Target, a putative restriction endonuclease domain-containing protein from Ignavibacteriota: MKVTYQDILALGETNRRIELFDGECIMPAMPTSQHQYIATRLAVYIFNYVEGRGLGKTFGSPVDVYVSETTVLQPDLSYLSNERLFIDDGNKLNGAPDLVIEILSQATEQRDRTFKFREYTRSGAKEYWLVSPDKKEIEVYQNSEKGFEPAALYRRSDTLNTPLFGDIQLKVGLIFE

Starting minibinder, 63 residues: MRRRRSRRERRRLRRFRRKALEALDRIGAEARGKGYVRLTENDPEQRPFFEALRALREVLKRA

This is the structural model for those sequences.
Amino acid sequence: MKVTYQDILALGETNRRIELFDGECIMPAMPTSQHQYIATRLAVYIFNYVEGRGLGKTFGSPVDVYVSETTVLQPDLSYLSNERLFIDDGNKLNGAPDLVIEILSQATEQRDRTFKFREYTRSGAKEYWLVSPDKKEIEVYQNSEKGFEPAALYRRSDTLNTPLFGDIQLKVGLIFE
Amino acid sequence: MRRRRSRRERRRLRRFRRKALEALDRIGAEARGKGYVRLTENDPEQRPFFEALRALREVLKRA
Repeated sequence: MKVTYQDILALGETNRRIELFDGECIMPAMPTSQHQYIATRLAVYIFNYVEGRGLGKTFGSPVDVYVSETTVLQPDLSYLSNERLFIDDGNKLNGAPDLVIEILSQATEQRDRTFKFREYTRSGAKEYWLVSPDKKEIEVYQNSEKGFEPAALYRRSDTLNTPLFGDIQLKVGLIFE
Repeated sequence: MRRRRSRRERRRLRRFRRKALEALDRIGAEARGKGYVRLTENDPEQRPFFEALRALREVLKRA
């Protein structure tokens, strides 16, 4: 049976997180405290920069990114620019946000590097960040006519910059401490 | 134009939702040790979830 977004809505309100990968349901376990600590620090940094400058909205997890009736993804963090606020209907994002961030774990990394990578490319995300807690690194991919291409690898001692935010100057080591 | 559901349809929706959510709770306990669960109809323990989803589809289709 291919499961659809309508099927998930039919469940009503639930605390269960379900992602749809071409009609296949994946239900994650609770993330670790390390994962949540990194996510929180990164989210606060991006939120303060973005909303302090009126650049758009920052979302934590979960939020539904609706790609199709059979593909609905839930990134760890996302940023939606002012120009794309129209995709936020109050319940879900109708398309990929400008920035998608996934914090890697052993259980999720393959899907983050394959299925999600392709879907966010096709859905028009401008940047895709893969945050490795184990390596204390951030891989940045930028979308182009050829799809996501590697743009940078930031290590713990580096300062991250991106054309999405202008002069953000994120000290990468701070999100892992 | 808003369609109103009958009292019988509302009872059926509540019943099938409850069955689906109870099945998800049982399946979710399994995810704790593995980091995730991939849901499949081929697993007899997960089949009740898919049966409840089909039942929900039928009630909503008629409304």

The site included the target's N-terminal residues Met1 to Val3, a helix bearing Asp7, Ala10 and Leu11, a loop containing Arg16 and Ile18, and a strand from Glu24 to Ile26 leading into Met27. The binder met this surface with two helices and the loop between them. All structures and binding outcomes here were computed, and none was checked by experiment.

Each round altered the baseline, meaning the best design so far. Residues belong to the binder unless marked as the target's.

## Round 1: Positions 20 and 25

With Ala20→Met and Asp25→Trp in the first helix, predicted binding was far weaker. Ala20 had grazed target Leu11, and Asp25 had formed a salt bridge with target Arg16. The variant could not be placed reliably on the target, so added bulk and the missing charge were only possible causes.

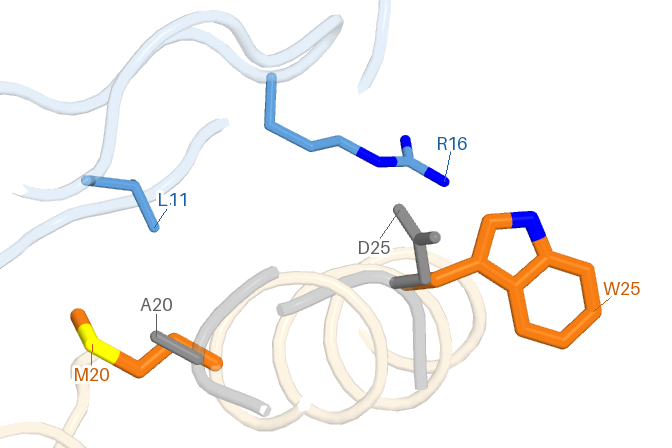
Ala20→Met and Asp25→Trp beside target Leu11 and Arg16, with old side chains gray, new ones orange and target residues blue. The close-ups each come from a single predicted structure, whose polar contacts are dashed; only those that persist from model to model count as bonds in the text.

## Round 2: Positions 25 and 49

Asp25→Ser with Phe49→Tyr ranked worse. Ser25 made a backbone hydrogen bond to target Arg16 in place of the salt bridge. In the second helix, Phe49 had rested against target Leu11, whereas tyrosine only skimmed that hydrophobic patch. Either the lost charge pair or a hydroxyl among nonpolar groups could have been responsible.

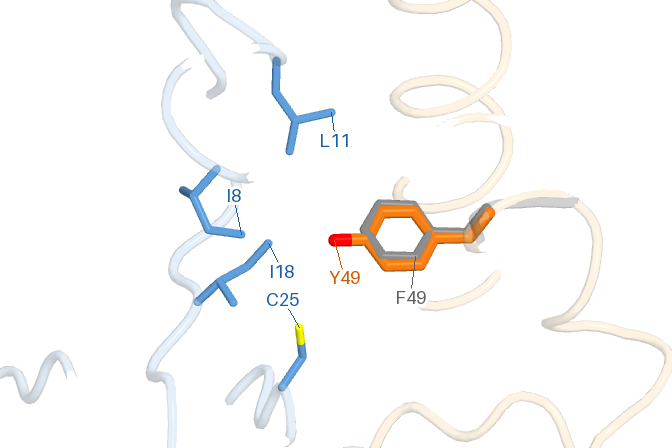
Phe49→Tyr with target Ile8, Leu11, Ile18 and Cys25.

## Round 3: Position 57

Arg57→Tyr, in the second helix, was predicted to be very harmful. Arginine had formed a salt bridge with target Asp7, hydrogen-bonded to the backbone of target Lys2 and lain against target Met1. Tyrosine held no consistent contact, probably because a rigid, neutral ring could not reproduce the reach and charge of arginine.

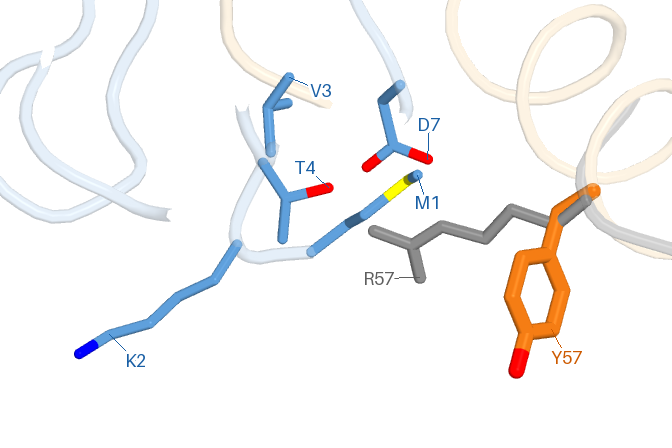
Arg57→Tyr with target Met1, Lys2 and Asp7.

## Round 4: Positions 34 and 41

The loop substitutions Lys34→Arg and Glu41→Arg underperformed in silico. Position 34 only brushed target Ala107 with either side chain. Arg41 still touched target Met1 but lost glutamate's hydrogen bond to its backbone, and Phe50, Leu53 and Arg54 each lost some packing. This pointed toward position 41, although neither substitution was tested alone.

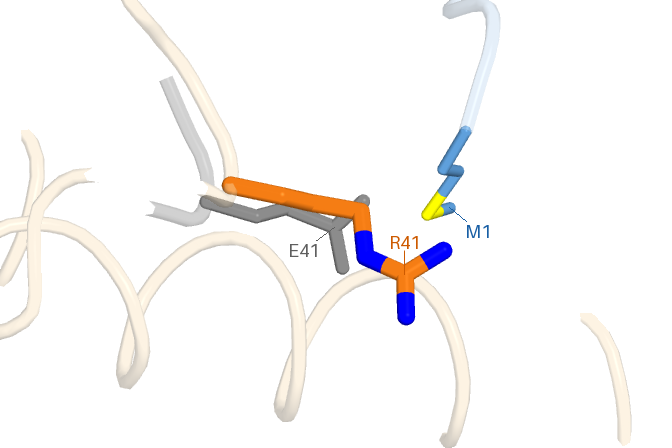
Glu41→Arg beside target Met1.

## Round 5: Positions 41 and 57

Together, Glu41→Met and Arg57→Lys were expected to reduce affinity. Lysine preserved the salt bridge with target Asp7, but the hydrogen bonds to the backbone of target Met1 and Lys2 both disappeared, and packing around target Met1 thinned. The charge pair alone was apparently not enough to hold the target's N-terminus.

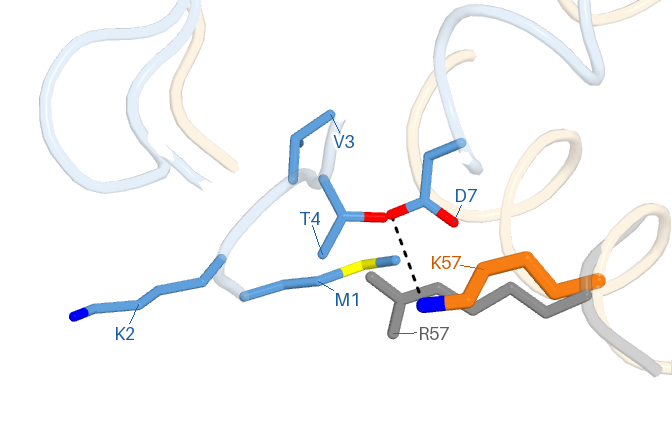
Arg57→Lys with target Met1, Lys2 and Asp7.

## Round 6: Position 28

Gly28→Val, in the first helix, left predicted binding about the same. Valine settled against target Met27, which glycine had scarcely reached, but Leu24, Ile27 and Arg38 each gave up some packing. The gain and losses may have cancelled, and the starting design remained the baseline.

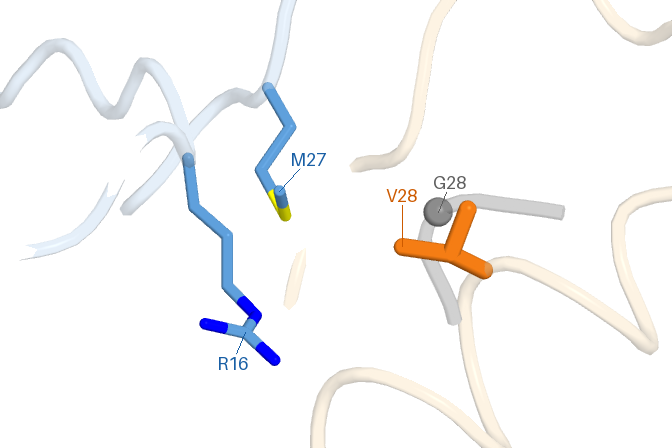
Gly28→Val with target Arg16 and Met27.

## Round 7: Positions 39 and 49

Leu39→Val with Phe49→Leu was predicted to be harmless, though the pair was not kept. In the loop, Val39 retained the backbone hydrogen bond with target Cys25 and the packing against target Cys25 and Met27. Leu49 made no lasting contact, suggesting that the contact between Phe49 and target Leu11 was dispensable here.

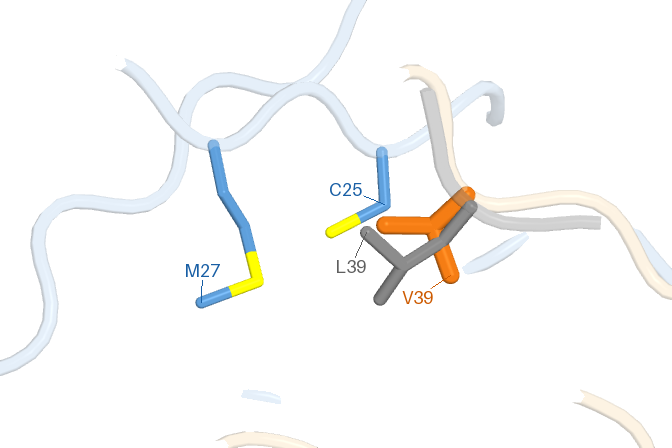
Leu39→Val with target Cys25 and Met27.

## Round 8: Position 17

Arg17→Tyr ranked far worse than the baseline. From the first helix, arginine had hydrogen-bonded to the backbone of target Ala10 and leaned on target Leu11. Tyrosine merely grazed target Ala10, and Leu56 lost its hold on that residue too. A long, flexible hydrogen-bond donor seemed well suited to this end of the target helix.

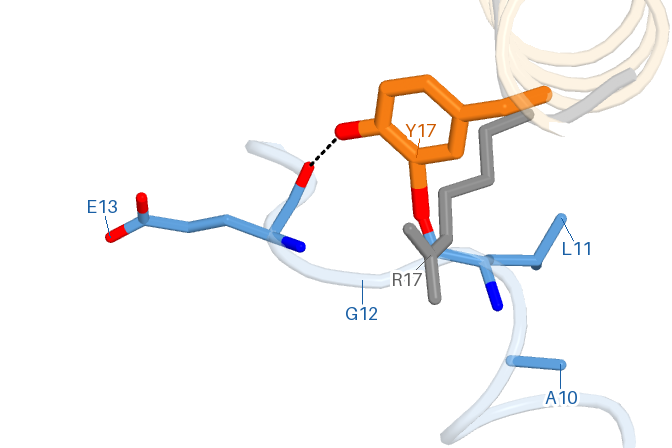
Arg17→Tyr with target Ala10, Leu11, Gly12 and Glu13.

## Round 9: Position 36

Tyr36→Ala, in the loop, made predicted binding stronger and was carried into the new baseline. Tyrosine had contacted target Ile26, Ala107 and Arg111, while alanine sat against target Pro28 instead. Gly35 also lost its backbone hydrogen bond with target Ala29. These contacts did not readily explain the gain, though a small side chain may have let the loop settle more comfortably.

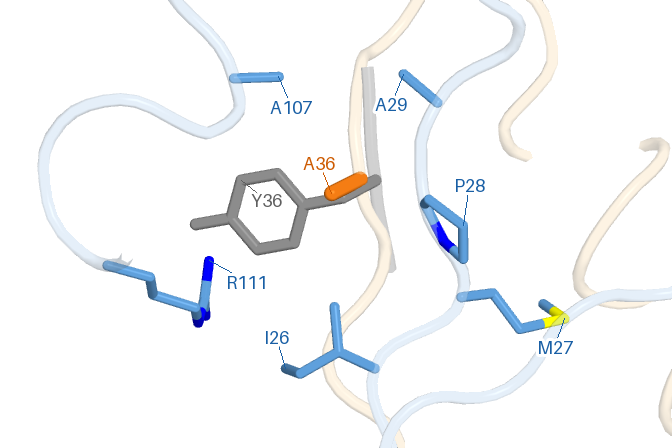
Tyr36→Ala with target Ile26, Pro28, Ala29, Ala107 and Arg111.

## Round 10: Positions 37 and 54

Val37→Phe with Arg54→Gln underperformed the new baseline in silico. In the second helix, Gln54 touched target Met1 as arginine had. In the loop, Phe37 kept the backbone hydrogen bond with target Met27 but lost valine's packing against it, making position 37 the likelier source of the decline.

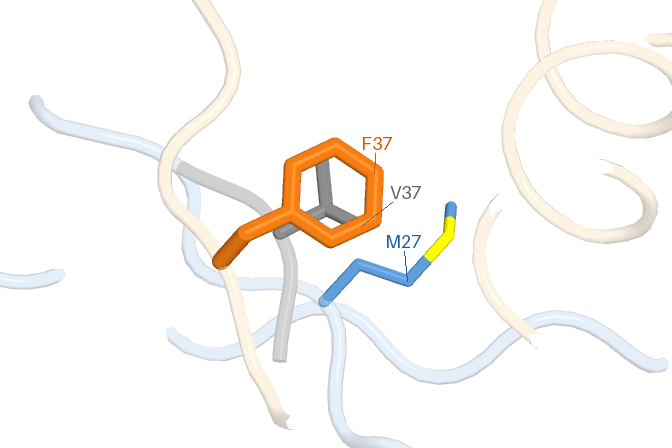
Val37→Phe beside target Met27.

## Round 11: Position 53

Leu53→Val ranked about level with the baseline and was not adopted. This shorter second-helix side chain stayed on target Met1, left target Val3 and Leu11, and met target Asp7. Leu39 and Arg57 gained packing while Leu21 and Ile27 lost some, so the interface appeared to absorb the change by readjusting.

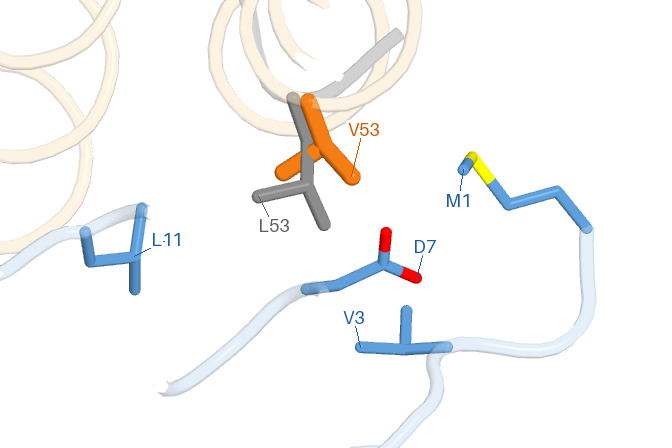
Leu53→Val with target Met1, Val3, Asp7 and Leu11.

## Round 12: Position 6

Ser6→Thr was expected to leave affinity essentially unchanged. Neither side chain engaged the target from this loop near the binder's N-terminus, so the added methyl group presumably had little to act on. Serine stayed.

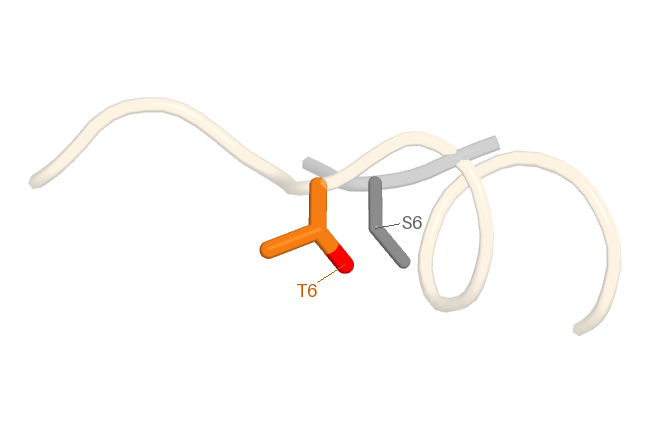
Ser6→Thr, with no target residue near enough to be drawn.

## Round 13: Position 50

Predicted binding was weaker with Phe50→Leu. From the second helix, the phenyl ring had spanned target Met1 and Val3, whereas leucine reached only the methionine. Elsewhere, Leu39 gained contact with target Met27 and Arg38 lost contact with target Ile26. The broader ring probably covered the target's hydrophobic N-terminal patch more fully.

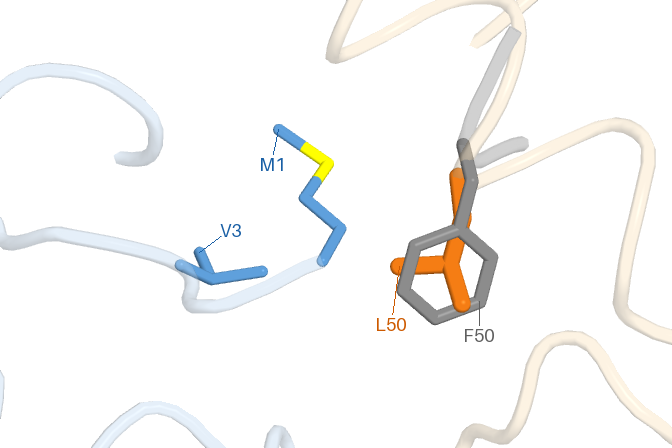
Phe50→Leu with target Met1 and Val3.

## Round 14: Positions 39 and 56

Combining Leu39→Ile and Leu56→His was predicted to be harmful. Ile39 kept its hold on target Cys25 and added packing against target Met27. In the second helix, the more polar His56 hardly reached target Ala10, where leucine had rested, and Arg17 lost its hydrogen bond to that residue. Ile27 and Phe49 also lost packing. Histidine was the more plausible cause, but its effect was not isolated.

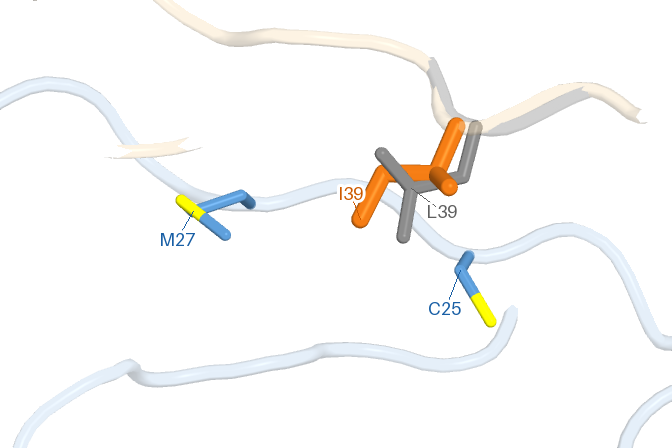
Leu39→Ile with target Cys25 and Met27.

## Round 15: Position 37

Val37→Tyr ranked worse. Like phenylalanine earlier, tyrosine preserved the backbone hydrogen bond with target Met27 without packing against it. Ile27 also lost contact with that methionine, as did Ala36 with target Pro28. Compact, β-branched valine favors an extended backbone and likely fitted this stretch better than either aromatic residue.

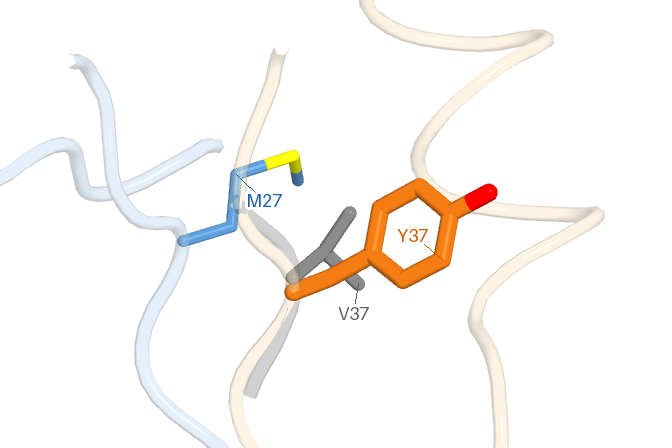
Val37→Tyr beside target Met27.

## Round 16: Positions 24 and 28

Leu24→Tyr and Gly28→Ala, both in the first helix, were together expected to enhance affinity and entered the baseline. Tyr24 kept leucine's contacts with target Arg16, Ile18 and Met27, and also reached target Arg17, hydrogen-bonding to its backbone. Ala28 put a methyl group against target Met27, and alanine generally suits a helix better than glycine. Either substitution could have contributed. Among other adjustments, Leu21 gained contact with target Arg16, and Phe49 shifted from target Leu11 to target Ile18.

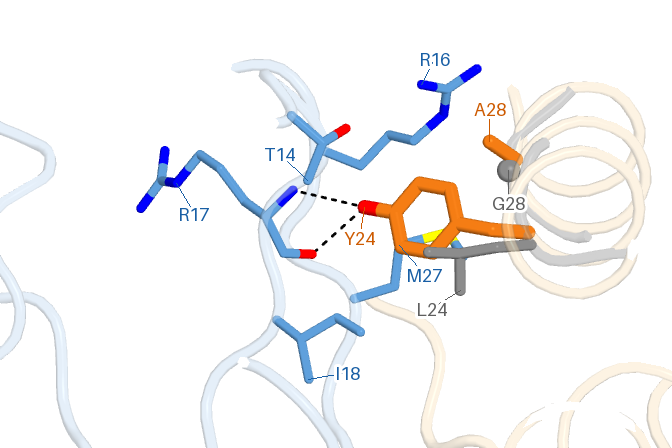
Leu24→Tyr and Gly28→Ala with target Arg16, Arg17, Ile18 and Met27.

## Round 17: Positions 49 and 56

Phe49→Tyr with Leu56→Trp underperformed by a wide margin in silico. Tyr49 only skimmed target Ile18, where phenylalanine had packed. Trp56 still touched target Ala10, but Arg17 lost its hydrogen bond there and Leu60 its packing. The large indole may have crowded these neighbors, although a cost from the tyrosine could not be separated out.

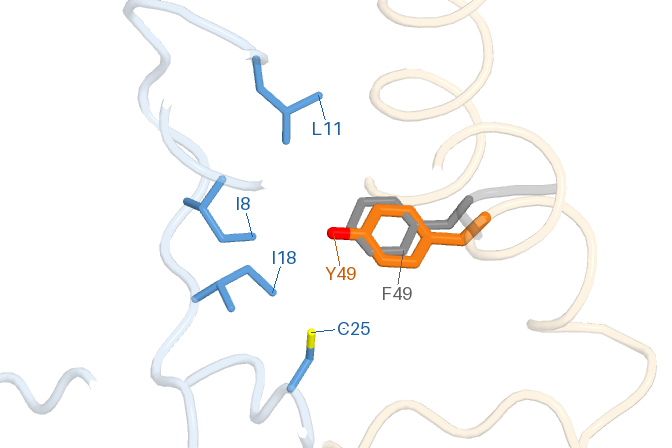
Phe49→Tyr with target Ile8, Leu11 and Ile18.

## The final design

The best design came from round 16. It carried Leu24→Tyr, Gly28→Ala and Tyr36→Ala, and its predicted binding was far stronger than that of the starting design.

Final sequence: MRRRRSRRERRRLRRFRRKALEAYDRIAAEARGKGAVRLTENDPEQRPFFEALRALREVLKRA

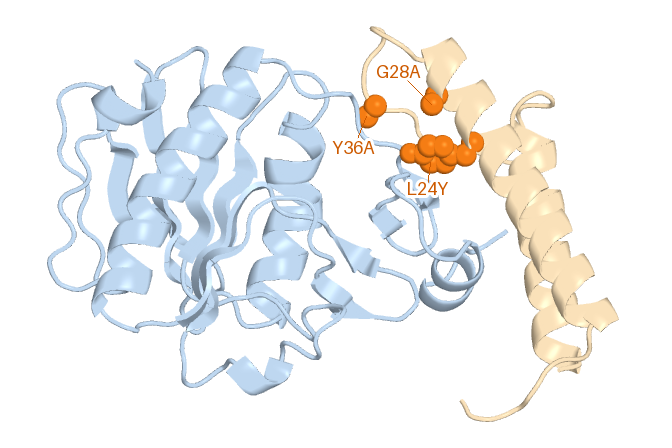
The final complex, with the target pale blue, the binder pale orange and side chains that differ from the start as orange spheres.

## What the predictions favored

The predictions favored polar side chains able to reach the target's backbone. The clearest cases were Arg17, bonded to target Ala10, and Arg57, bonded to target Lys2 and paired with target Asp7. Acidic residues at 25 and 41, facing target Arg16 and Met1, also appeared useful, though they were only changed alongside other positions.

Around target Met27, the preferred arrangement combined Tyr24 and Ala28 with a small Ala36 and a compact Val37, while the backbones of residues 37 and 39 paired with the target's. Hydrophobic cover came from Phe50 over target Met1 and Val3, and from Leu56 against target Ala10. Smaller nonpolar residues were tolerated at 53, and at 39 and 49 together.

The substitutions to avoid, on these predictions, were tyrosine at 17 or 57, an aromatic ring at 37 and leucine at 50. With less certainty, because they came in pairs, the results also argued against tyrosine at 49, histidine or tryptophan at 56, and added bulk at 20 and 25.